# Substitutions at a nanobody interface with a bacterial EthD domain-containing protein

The starting design is a 126-residue nanobody (VHH) modelled against a bacterial EthD domain-containing protein. Its CDR2 loop lies along a helical surface of the target, while CDR3 reaches between helix and strand residues. All structures and binding outcomes described here come from computation, and none has been measured.

Target sequence: MNLIVLYPQPENVEKFESDYSTHKKLLHDKMNIPMDQKPYTITKFLSGPNGKPQYFQMFTMPFNSAEELEKALSSPAMQEVAADANRISSGGAPTILIGKSS

Starting nanobody: QVQLVESGGGLVQAGDSLRLSCAASGRSDSIYAMGWFRQALGKEREFVAVIWWSSGASYYTDSVKGRFTISRDNAKNTVYLQMNSLKPEDTAVYYCARIGGENLWLLNAEKNYDYWGQGTQVTVSS

The two are predicted to dock like this:
């Protein structure tokens, strides 16, 4: 099971990158992830010939099961991380998807 | 289509208990959460509690922790809110809601819930 967060194009890329760096530290602290581990991926979308894509960045974090994902989402720690993700996303609220990899 | 039907509201005195029920009908995805919001007169609707259907994992707003308990009965397709040690500040219309598909991460944001009940009044007198 994957938690996927899609960030729209921010109003200011430099500020978003700074805020996101702090956001990742919060994620590591709240979810007890050692700073030298990265159990998630971050994909930044490239501009094409016709300009910027709808989304600037994608965050993907795998969970072992739906149960583990639901427990994580229900924790106060993850709810704090979720609120911070909304705060830093100046281009609008992030889109949150849950999916399975094949 | 999901339909939500609430019951159990009423007038009680401070310190009393009430149990709200929300019967859900219709088909749903393999992952969903159901919860309760409340709206006091003249205020914004606020999050109270949510429970995930499959695991029973739950999350509460701080002002109700230790007093309110959310639960579900899978066989009856029903979610409950047990409200103990009620205070006048708990007076509100209580709404049952189901979380929608687009933003499952922030459980306390009402815009992420796409099915709502009619509301049931809870009045707590001093």
């Amino acid at each position: 099971m994957n938690l996927i967060v899609l960030y729209p194009q921010p109003e200011n890329v430099e500020k978003f990158e700074s805020d996101y760096s702090t956001h990742k530290k919060l994620l590591h602290d709240k979810m007890n992830i050692p700073m030298d581990q990265k159990p998630y991926t971050i994909t930044k979308f490239l501009s094409g010939p016709n300009g910027k894509p709808q989304y600037f960045q994608m965050f993907t974090m795998p969970f072992n099961s739906a149960e583990e994902l639901e427990k994580a989402l229900s924790s106060p720690a993850m709810q704090e991380v979720a609120a911070d993700a909304n705060r830093i996303s100046s281009g609008g609220a992030p889109t949150i998807l849950i999916g399975k990899s094949s | 289509q999901v339909q939500l039907v609430e019951s159990g509201g009423g007038l009680v005195q401070a310190g009393d208990s009430l149990r709200l029920s929300c019967a859900a009908s219709g088909r749903s995805d393999s992952i969903y959460a159901m919860g309760w919001f409340r709206q006091a007169l003249g205020k914004e609707r606020e999050f109270v509690a949510v429970i995930w259907w499959s695991s029973g994992a739950s999350y509460y707003t701080d002002s109700v922790k230790g007093r309110f308990t959310i639960s579900r009965d899978n066989a009856k397709n029903t979610v409950y809110l047990q409200m103990n040690s009620l205070k006048p500040e708990d007076t509100a219309v209580y709404y049952c809601a189901r979380i929608g598909g687009e933003n499952l991460w922030l459980l306390n944001a009402e815009k992420n819930y796409d099915y709502w009940g009619q509301g049931t009044q809870v009045t707590v007198s001093s």

Numbering is sequential along each chain and follows no antibody scheme. All substitutions are in the binder.

In CDR2, Trp52 rests against target Glu70 and Leu73 and hydrogen-bonds to Ser74. Binder Ser54 and Ser55 both hydrogen-bond to target Glu70, Ala57 meets target Lys71, and Tyr59 covers target Ser74, Pro76 and Gln79. In CDR3, Trp105 sits in a hydrophobic pocket that includes target Leu3, Val5, Leu73, Ala82 and Ile96, with binder Leu106 and Leu107 on the neighbouring helix.

## Ile31Met/Gly101Asp

Neither Ile31 in CDR1 nor Gly101 in CDR3 makes consistent contact with the target. With both replaced, the modelled interface improves, and this candidate becomes the parent sequence, the basis for further substitutions and comparisons. Met31 lies against target Glu70 and Ile98, while Asp101 only grazes target Ile96. The longer, flexible methionine may reach surface that isoleucine cannot, although the two contributions are not separated.

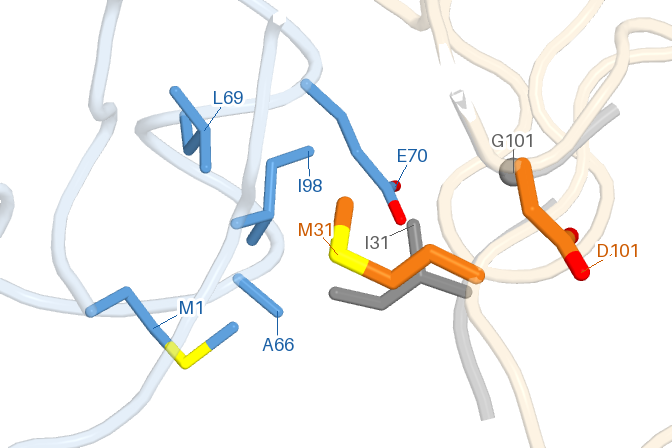
Ile31Met/Gly101Asp, with old side chains in gray, new ones in orange, and target Met1, Ala66, Leu69, Glu70 and Ile98 in blue. Throughout, dashed lines are the polar contacts of just the one model drawn; the discussion ignores those that don't recur across predictions.

## Met31Arg/Asn108Thr

Met31 contacts target Glu70 and Ile98, and Asn108 in CDR3 brushes target Gln79. The candidate ranks lower and is set aside. It has no reliably predicted binding position, so its contacts are unknown. Arginine could in principle pair with the glutamate, but its charge may suit this partly hydrophobic patch poorly. Thr108 may also contribute.

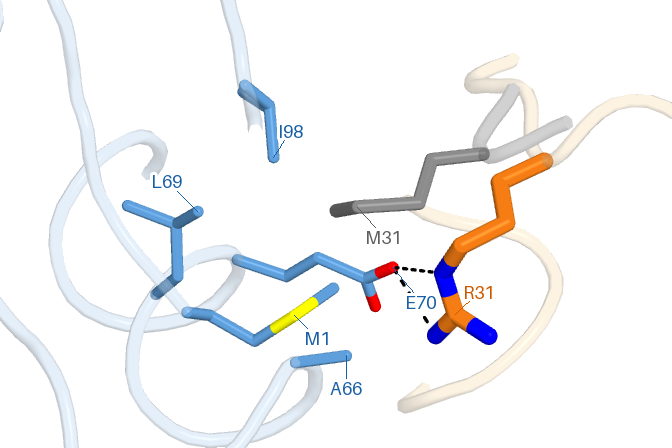
Met31Arg beside target Ala66, Leu69, Glu70 and Ile98.

## Leu106Val/Leu107Tyr

Leu106 covers target Ala82 and Ala83, while Leu107 lies against target Gln79 and forms a backbone hydrogen bond to it. The pair is predicted to impair binding severely, and no dependable pose emerges. Valine shortens one side chain and tyrosine enlarges the other, so either could spoil a close fit against the helix.

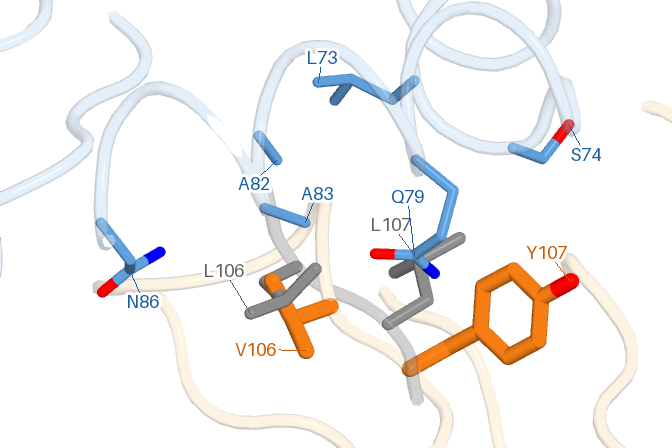
Leu106Val/Leu107Tyr with target Leu73, Ser74, Gln79, Ala82, Ala83 and Asn86.

## Ser55Arg/Asn103Met

Ser55 sits against target Glu67 and Glu70, bonding to the latter through both backbone and side chain. Binder Asn103 has only marginal contact with target Pro94 and Ile96. This candidate ranks far worse and cannot be placed with confidence. Despite the acidic surroundings, arginine may be a poor replacement for a small, well-positioned hydroxyl, though Met103 could share the blame.

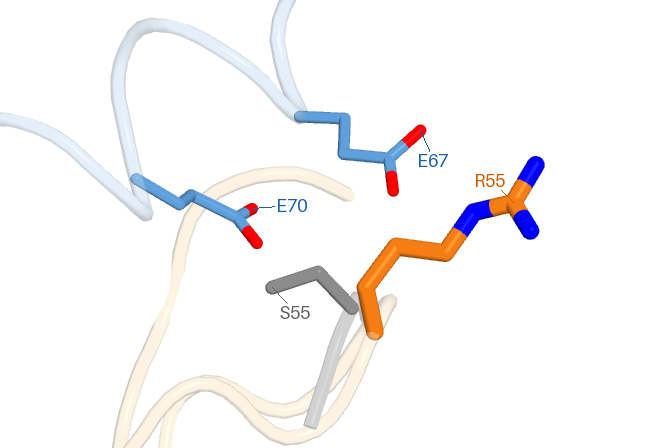
Ser55Arg near target Glu67 and Glu70.

## Trp52Phe/Ser54Leu

Trp52 contacts target Glu70 and Leu73 and hydrogen-bonds to Ser74, while binder Ser54 hydrogen-bonds to target Glu70. The candidate is far superior by the score and becomes the parent sequence.

Phe52 gives up the hydrogen bond but lies against all three target residues. Leu54 rests on target Glu67 and Glu70 and bonds to Glu70 through its backbone. In CDR3, Trp105 gains contact with target Leu3 relative to its parent and a hydrogen bond to Asn86, while leaving Met78, Val81 and Ala85. The smaller ring may let the binder settle differently as leucine covers the aliphatic parts of the glutamates, but the gain belongs to the pair.

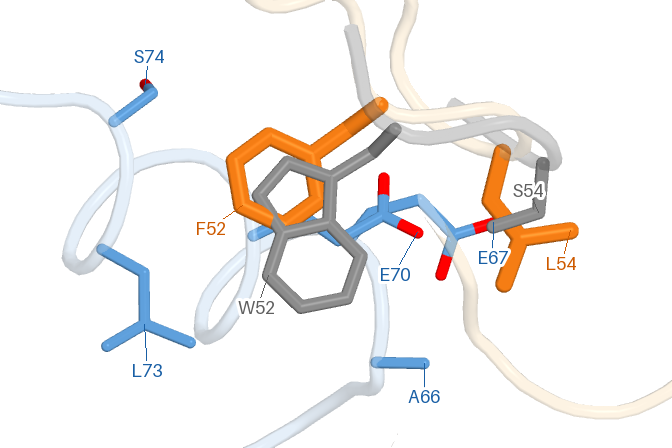
Trp52Phe/Ser54Leu with target Ala66, Glu67, Glu70, Leu73 and Ser74.

## Ala57Tyr

The methyl group of Ala57 meets target Lys71. With tyrosine here, the modelled interface deteriorates. Tyr57 still contacts Lys71 and adds no new partner, while binder Leu54 loses its backbone hydrogen bond to target Glu70. Accommodating the ring may displace CDR2.

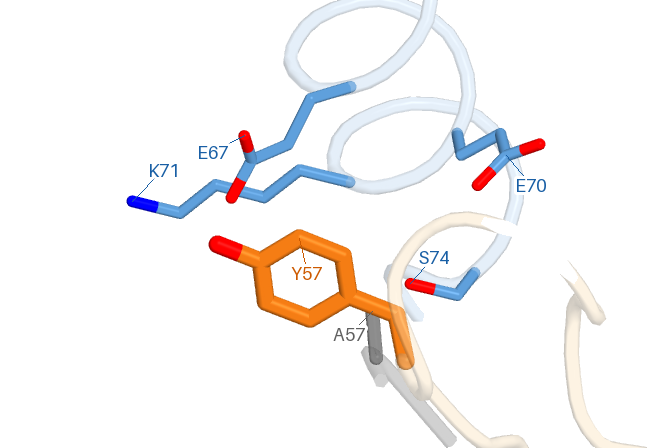
Ala57Tyr alongside target Glu67, Glu70, Lys71 and Ser74.

## Leu107Ile

Leu107 engages target Gln79 through packing and a backbone hydrogen bond. Its isomer ranks far lower, with no trustworthy binding position. Since size and hydrophobicity hardly change, shape is the likely cause: branching next to the backbone may disturb the loop or its fit against Gln79.

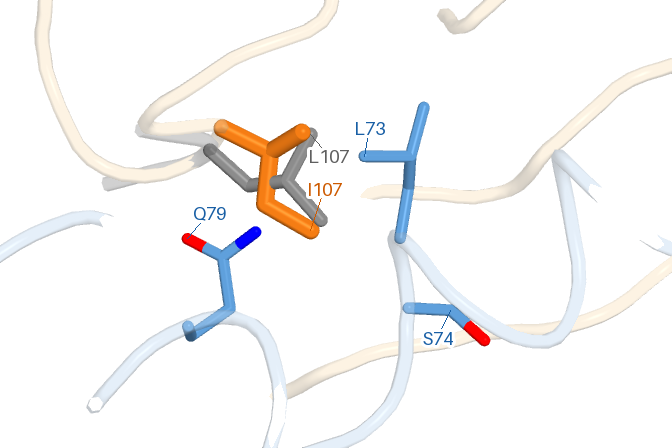
Leu107Ile with target Leu73, Ser74 and Gln79.

## Tyr32Val/Leu54Ile

Tyr32 in CDR1 skims target Glu70, and Leu54 contacts target Glu67 and Glu70, with a backbone bond to the latter. The candidate is markedly inferior by the score, and its pose is unresolved. Isoleucine may fit the CDR2 turn poorly, or removing the tyrosine ring may deprive the loops of support.

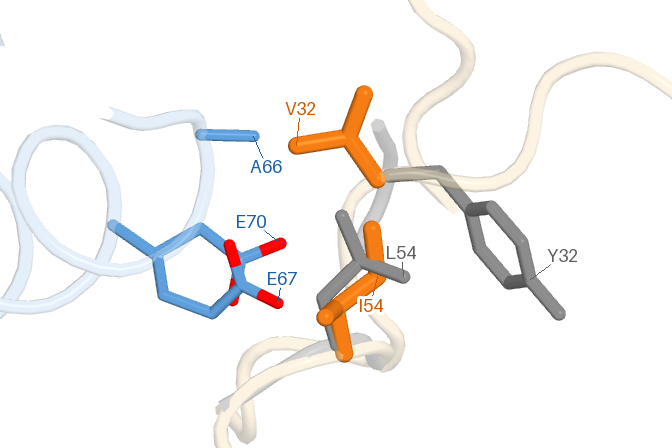
Tyr32Val/Leu54Ile laid onto the parent's pose, with target Ala66, Glu67 and Glu70.

## Ser55Asn/Leu106Phe

In the parent sequence, Ser55 touches target Glu67, Glu70 and Lys71 and hydrogen-bonds to Glu70. Binder Leu106 spans target Ala82, Ala83 and Asn86. Replacing both is predicted to impair binding greatly and leaves the placement uncertain. Each new side chain is larger, so crowding at either site is plausible.

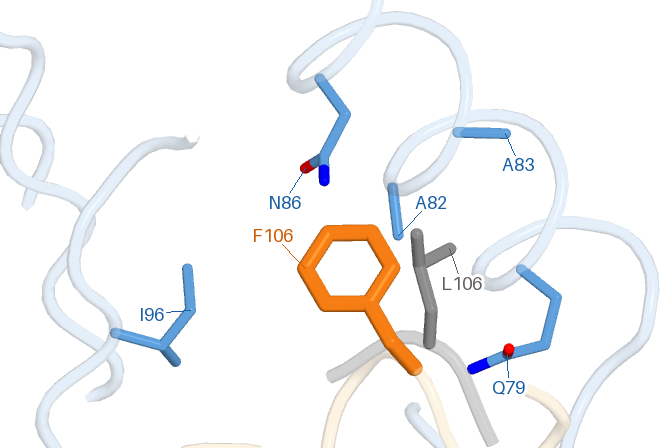
Leu106Phe laid onto the parent's pose, with target Gln79, Ala82, Ala83, Asn86 and Ile96.

## Trp53Phe

Trp53 makes only glancing contact with target Glu70. The phenylalanine candidate ranks worse. Phe53 has no persistent target contact, and although binder Leu54 gains target Ala66 and binder Trp105 gains target Ala85, the Leu54 backbone bond to Glu70 disappears. Tryptophan may therefore act indirectly, by holding CDR2 in shape.

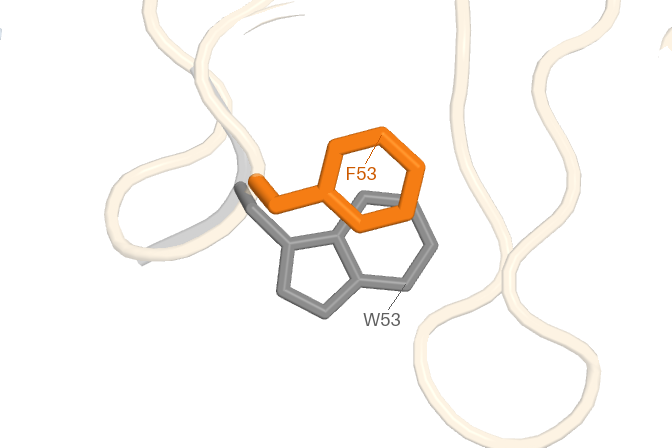
Trp53Phe, with no target residue close enough to be drawn.

## Leu54Gln

Leu54 lies across target Glu67 and Glu70, its backbone bonded to Glu70. Glutamine is predicted to impair binding. Gln54 only brushes the two glutamates, and binder Met31 loses a contact that the parent makes with target Ala66. This single substitution suggests that leucine's packing is worth more here than an added polar group.

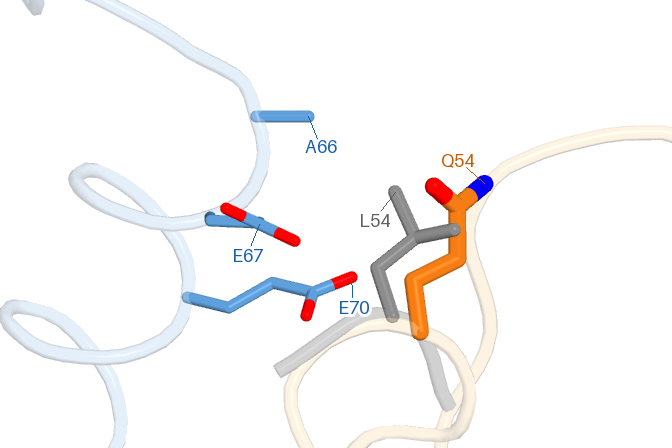
Leu54Gln beside target Ala66, Glu67 and Glu70.

## Phe52Arg/Leu106Ile

Phe52 covers target Glu70, Leu73 and Ser74, and Leu106 covers target Ala82, Ala83 and Asn86. The candidate ranks much lower and yields no reliable pose. Arginine puts a charge where a ring met the target's leucine, while isoleucine moves a branch point beside the helix. Either could account for the loss.

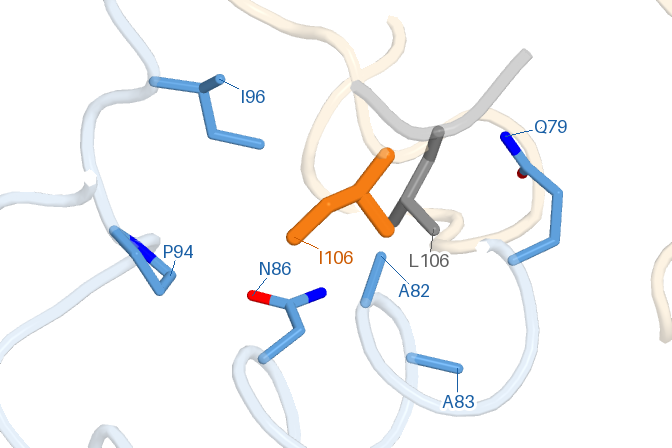
Leu106Ile with nearby target residues, including Gln79, Ala82, Ala83 and Asn86.

## Leu54Ser/Gly100Arg

Leu54, which contacts target Glu67 and Glu70, reverts to serine, and Gly100, which has no stable target contact, becomes arginine. The modelled interface deteriorates sharply. Ser54 hydrogen-bonds to target Glu70, but Arg100 finds no steady partner. Binder Ser55 loses its packing against both glutamates and Met31 leaves target Ala66, while Trp105 returns to target Met78, Val81 and Ala85. Looser CDR2 packing is a likely factor, though replacing glycine may also alter CDR3.

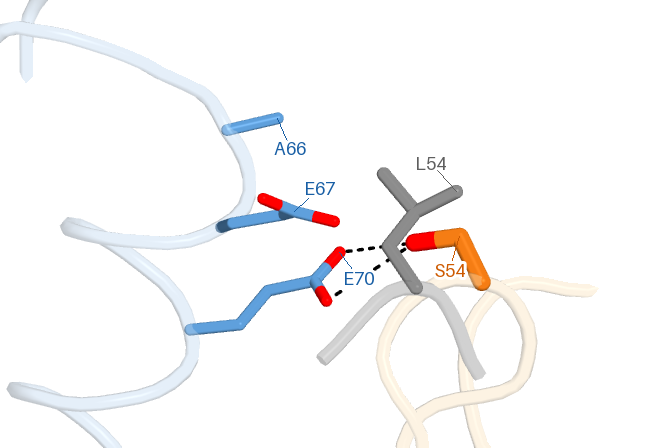
Leu54Ser near target Ala66, Glu67 and Glu70.

## Trp53Leu/Ala57Ser

Trp53 grazes target Glu70, and Ala57 rests on target Lys71. This candidate is inferior by the score. Ser57 keeps the lysine contact, Leu53 makes no lasting contact, and binder Leu54 again loses its backbone bond to target Glu70. The same loss accompanies the single substitutions at both positions, suggesting that the bond is sensitive to nearby loop residues.

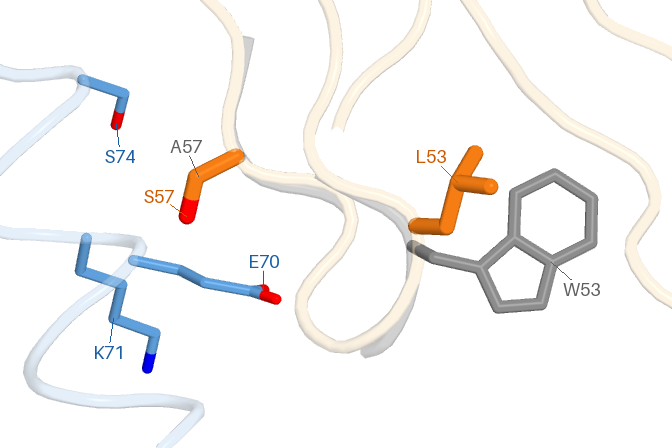
Trp53Leu/Ala57Ser with target Glu70, Lys71 and Ser74.

## Leu54Asn/Trp105Leu

Leu54 sits on target Glu67 and Glu70. Binder Trp105 contacts target Leu3, Val5, Leu73, Ala82 and Ile96, and hydrogen-bonds to Asn86 and, through its backbone, Gln79. The candidate ranks far worse.

Leu105 keeps the backbone bond and the contacts with Ala82 and Ile96, but loses the rest. Asn54 hydrogen-bonds to target Glu70 without leucine's packing, and binder Met31 leaves target Ala66 and Leu69. Leucine appears too small to fill the pocket and lacks the indole's hydrogen-bond donor, although its effect is not isolated.

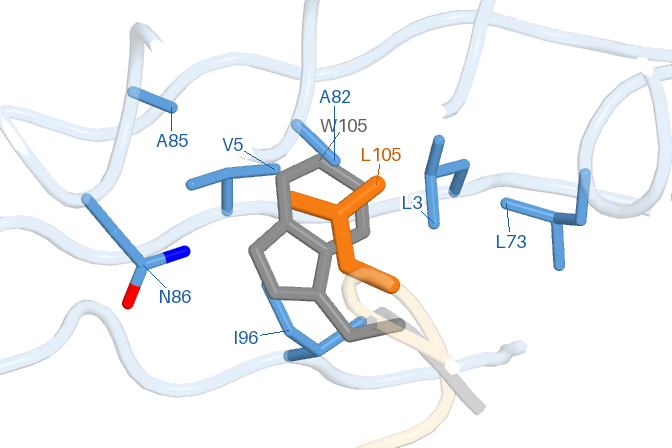
Trp105Leu among target Leu3, Val5, Leu73, Ala82, Ala85, Asn86 and Ile96.

## Met31Trp

Met31 lies against target Ala66, Leu69 and Glu70 in the parent sequence. Tryptophan is predicted to impair binding substantially. Trp31 holds no consistent target contact, binder Leu54 loses its backbone bond to target Glu70, and binder Trp105 and Leu106 both disengage from target Asn86. The rigid ring probably cannot fit where methionine does and shifts the whole binder.

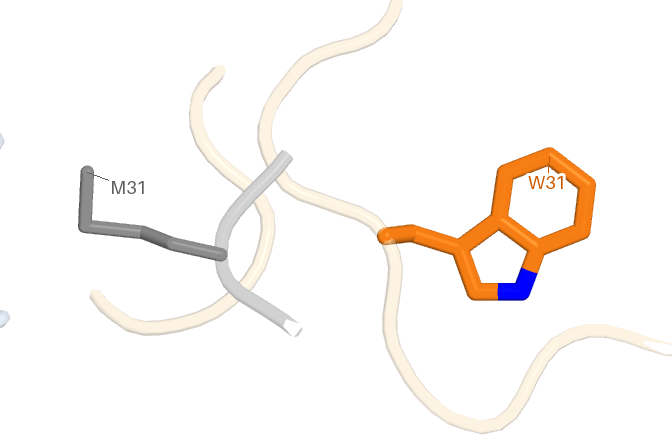
Met31Trp, with the parent binder laid onto the new pose and no target residue close enough to be drawn.

## Leu54Tyr/Leu107Ser

Leu54 contacts target Glu67 and Glu70, Leu107 contacts target Gln79, and each contributes a backbone hydrogen bond. The candidate ranks much worse, with no convincing placement. Tyrosine may be too bulky for the first site, and serine would remove most of the nonpolar surface at the second.

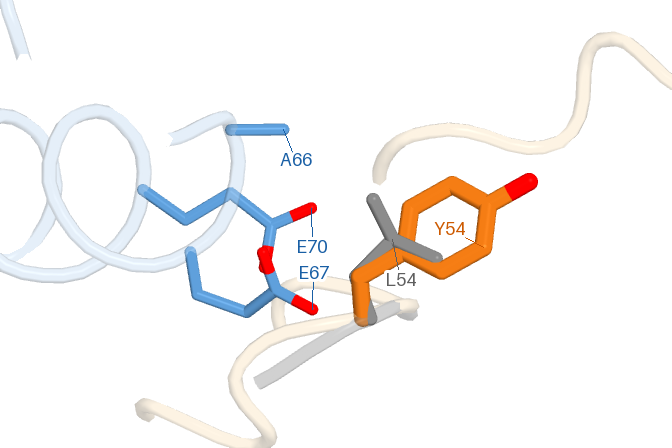
Leu54Tyr laid onto the parent's pose, with target Ala66, Glu67 and Glu70.

## Ser58Pro

Ser58 in CDR2 has only slight contact with target Ser74. The proline candidate ranks higher and becomes the parent sequence. Pro58 touches Ser74 just as lightly, so the contacts do not explain the gain. One possibility is that proline restricts the backbone to a shape that suits the target.

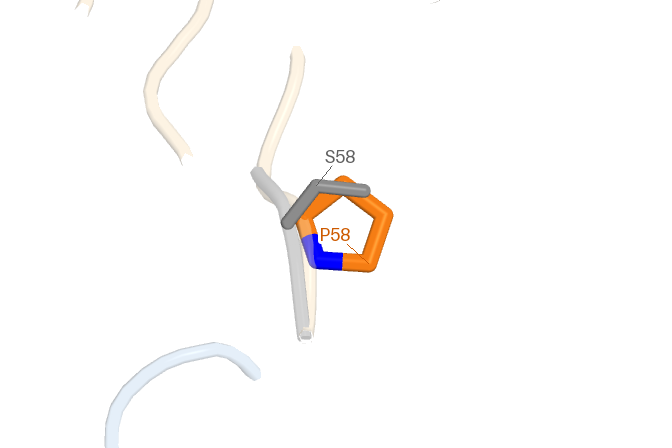
Ser58Pro, with no target residue near enough to be shown.

## Leu106Phe

Leu106, which rests on target Ala82, Ala83 and Asn86, is now replaced on its own. The modelled interface deteriorates greatly, and no pose is well supported. Phenylalanine alone is thus enough to cause a large loss. Together with the valine and isoleucine candidates, which carry other substitutions too, this suggests that the site favors leucine's particular length and branching.

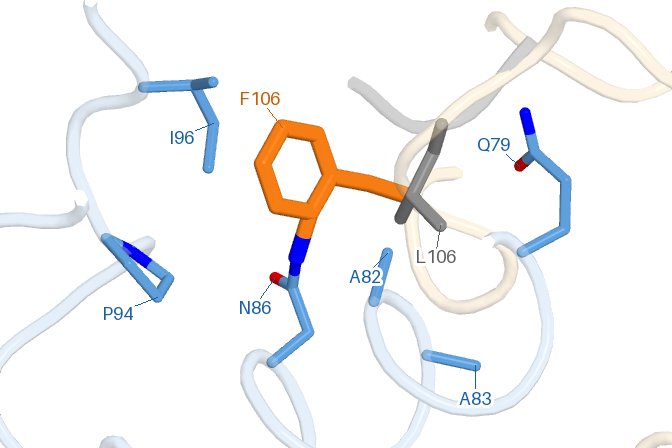
Leu106Phe with target Gln79, Ala82, Ala83, Asn86, Pro94 and Ile96.

## Ile31Met/Trp52Phe/Ser54Leu/Ser58Pro/Gly101Asp

The best design carries these five substitutions. It ranks far higher than the starting nanobody, and its interface is predicted with moderate confidence.

Final sequence: QVQLVESGGGLVQAGDSLRLSCAASGRSDSMYAMGWFRQALGKEREFVAVIFWLSGAPYYTDSVKGRFTISRDNAKNTVYLQMNSLKPEDTAVYYCARIGDENLWLLNAEKNYDYWGQGTQVTVSS

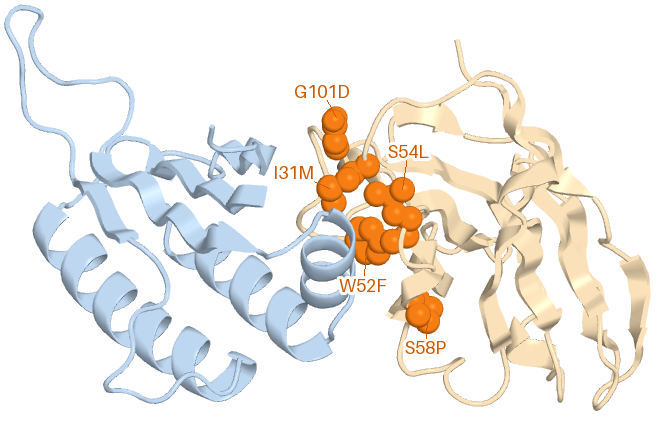
The final complex, with the target in pale blue, the binder in pale orange, and side chains that differ from the start as orange spheres.

The predictions favor a binder that engages two neighbouring regions. Around target Glu70, they favor flexible methionine at binder position 31, phenylalanine at 52, leucine at 54 and a small hydrogen-bonding serine at 55, although the evidence for 52 and 55 comes only from paired substitutions. Trp53, Ala57 and Pro58 are also preferred, perhaps because they position CDR2 for its hydrogen bonds to Glu70. Binder Tyr59 and Leu104 add contacts, with target Pro76 and Gln79 and with target Ile98 respectively, but are untested.

In the second region, the predictions favor a large aromatic residue, Trp105, in the pocket formed by target Leu3, Val5, Leu73, Ala82 and Ile96. Leucines at binder positions 106 and 107 cover the adjoining helix, and the backbone at 105 and 107 hydrogen-bonds to target Gln79.

The predictions disfavor bulkier rings at binder positions 31, 57 and 106, and even the conservative exchange of leucine for isoleucine at 107. Every candidate that introduces arginine also ranks lower, though always alongside a second substitution. Despite the target's exposed glutamates, the modelled interface appears to depend on closely fitted nonpolar side chains and preserved hydrogen bonds more than on added positive charge.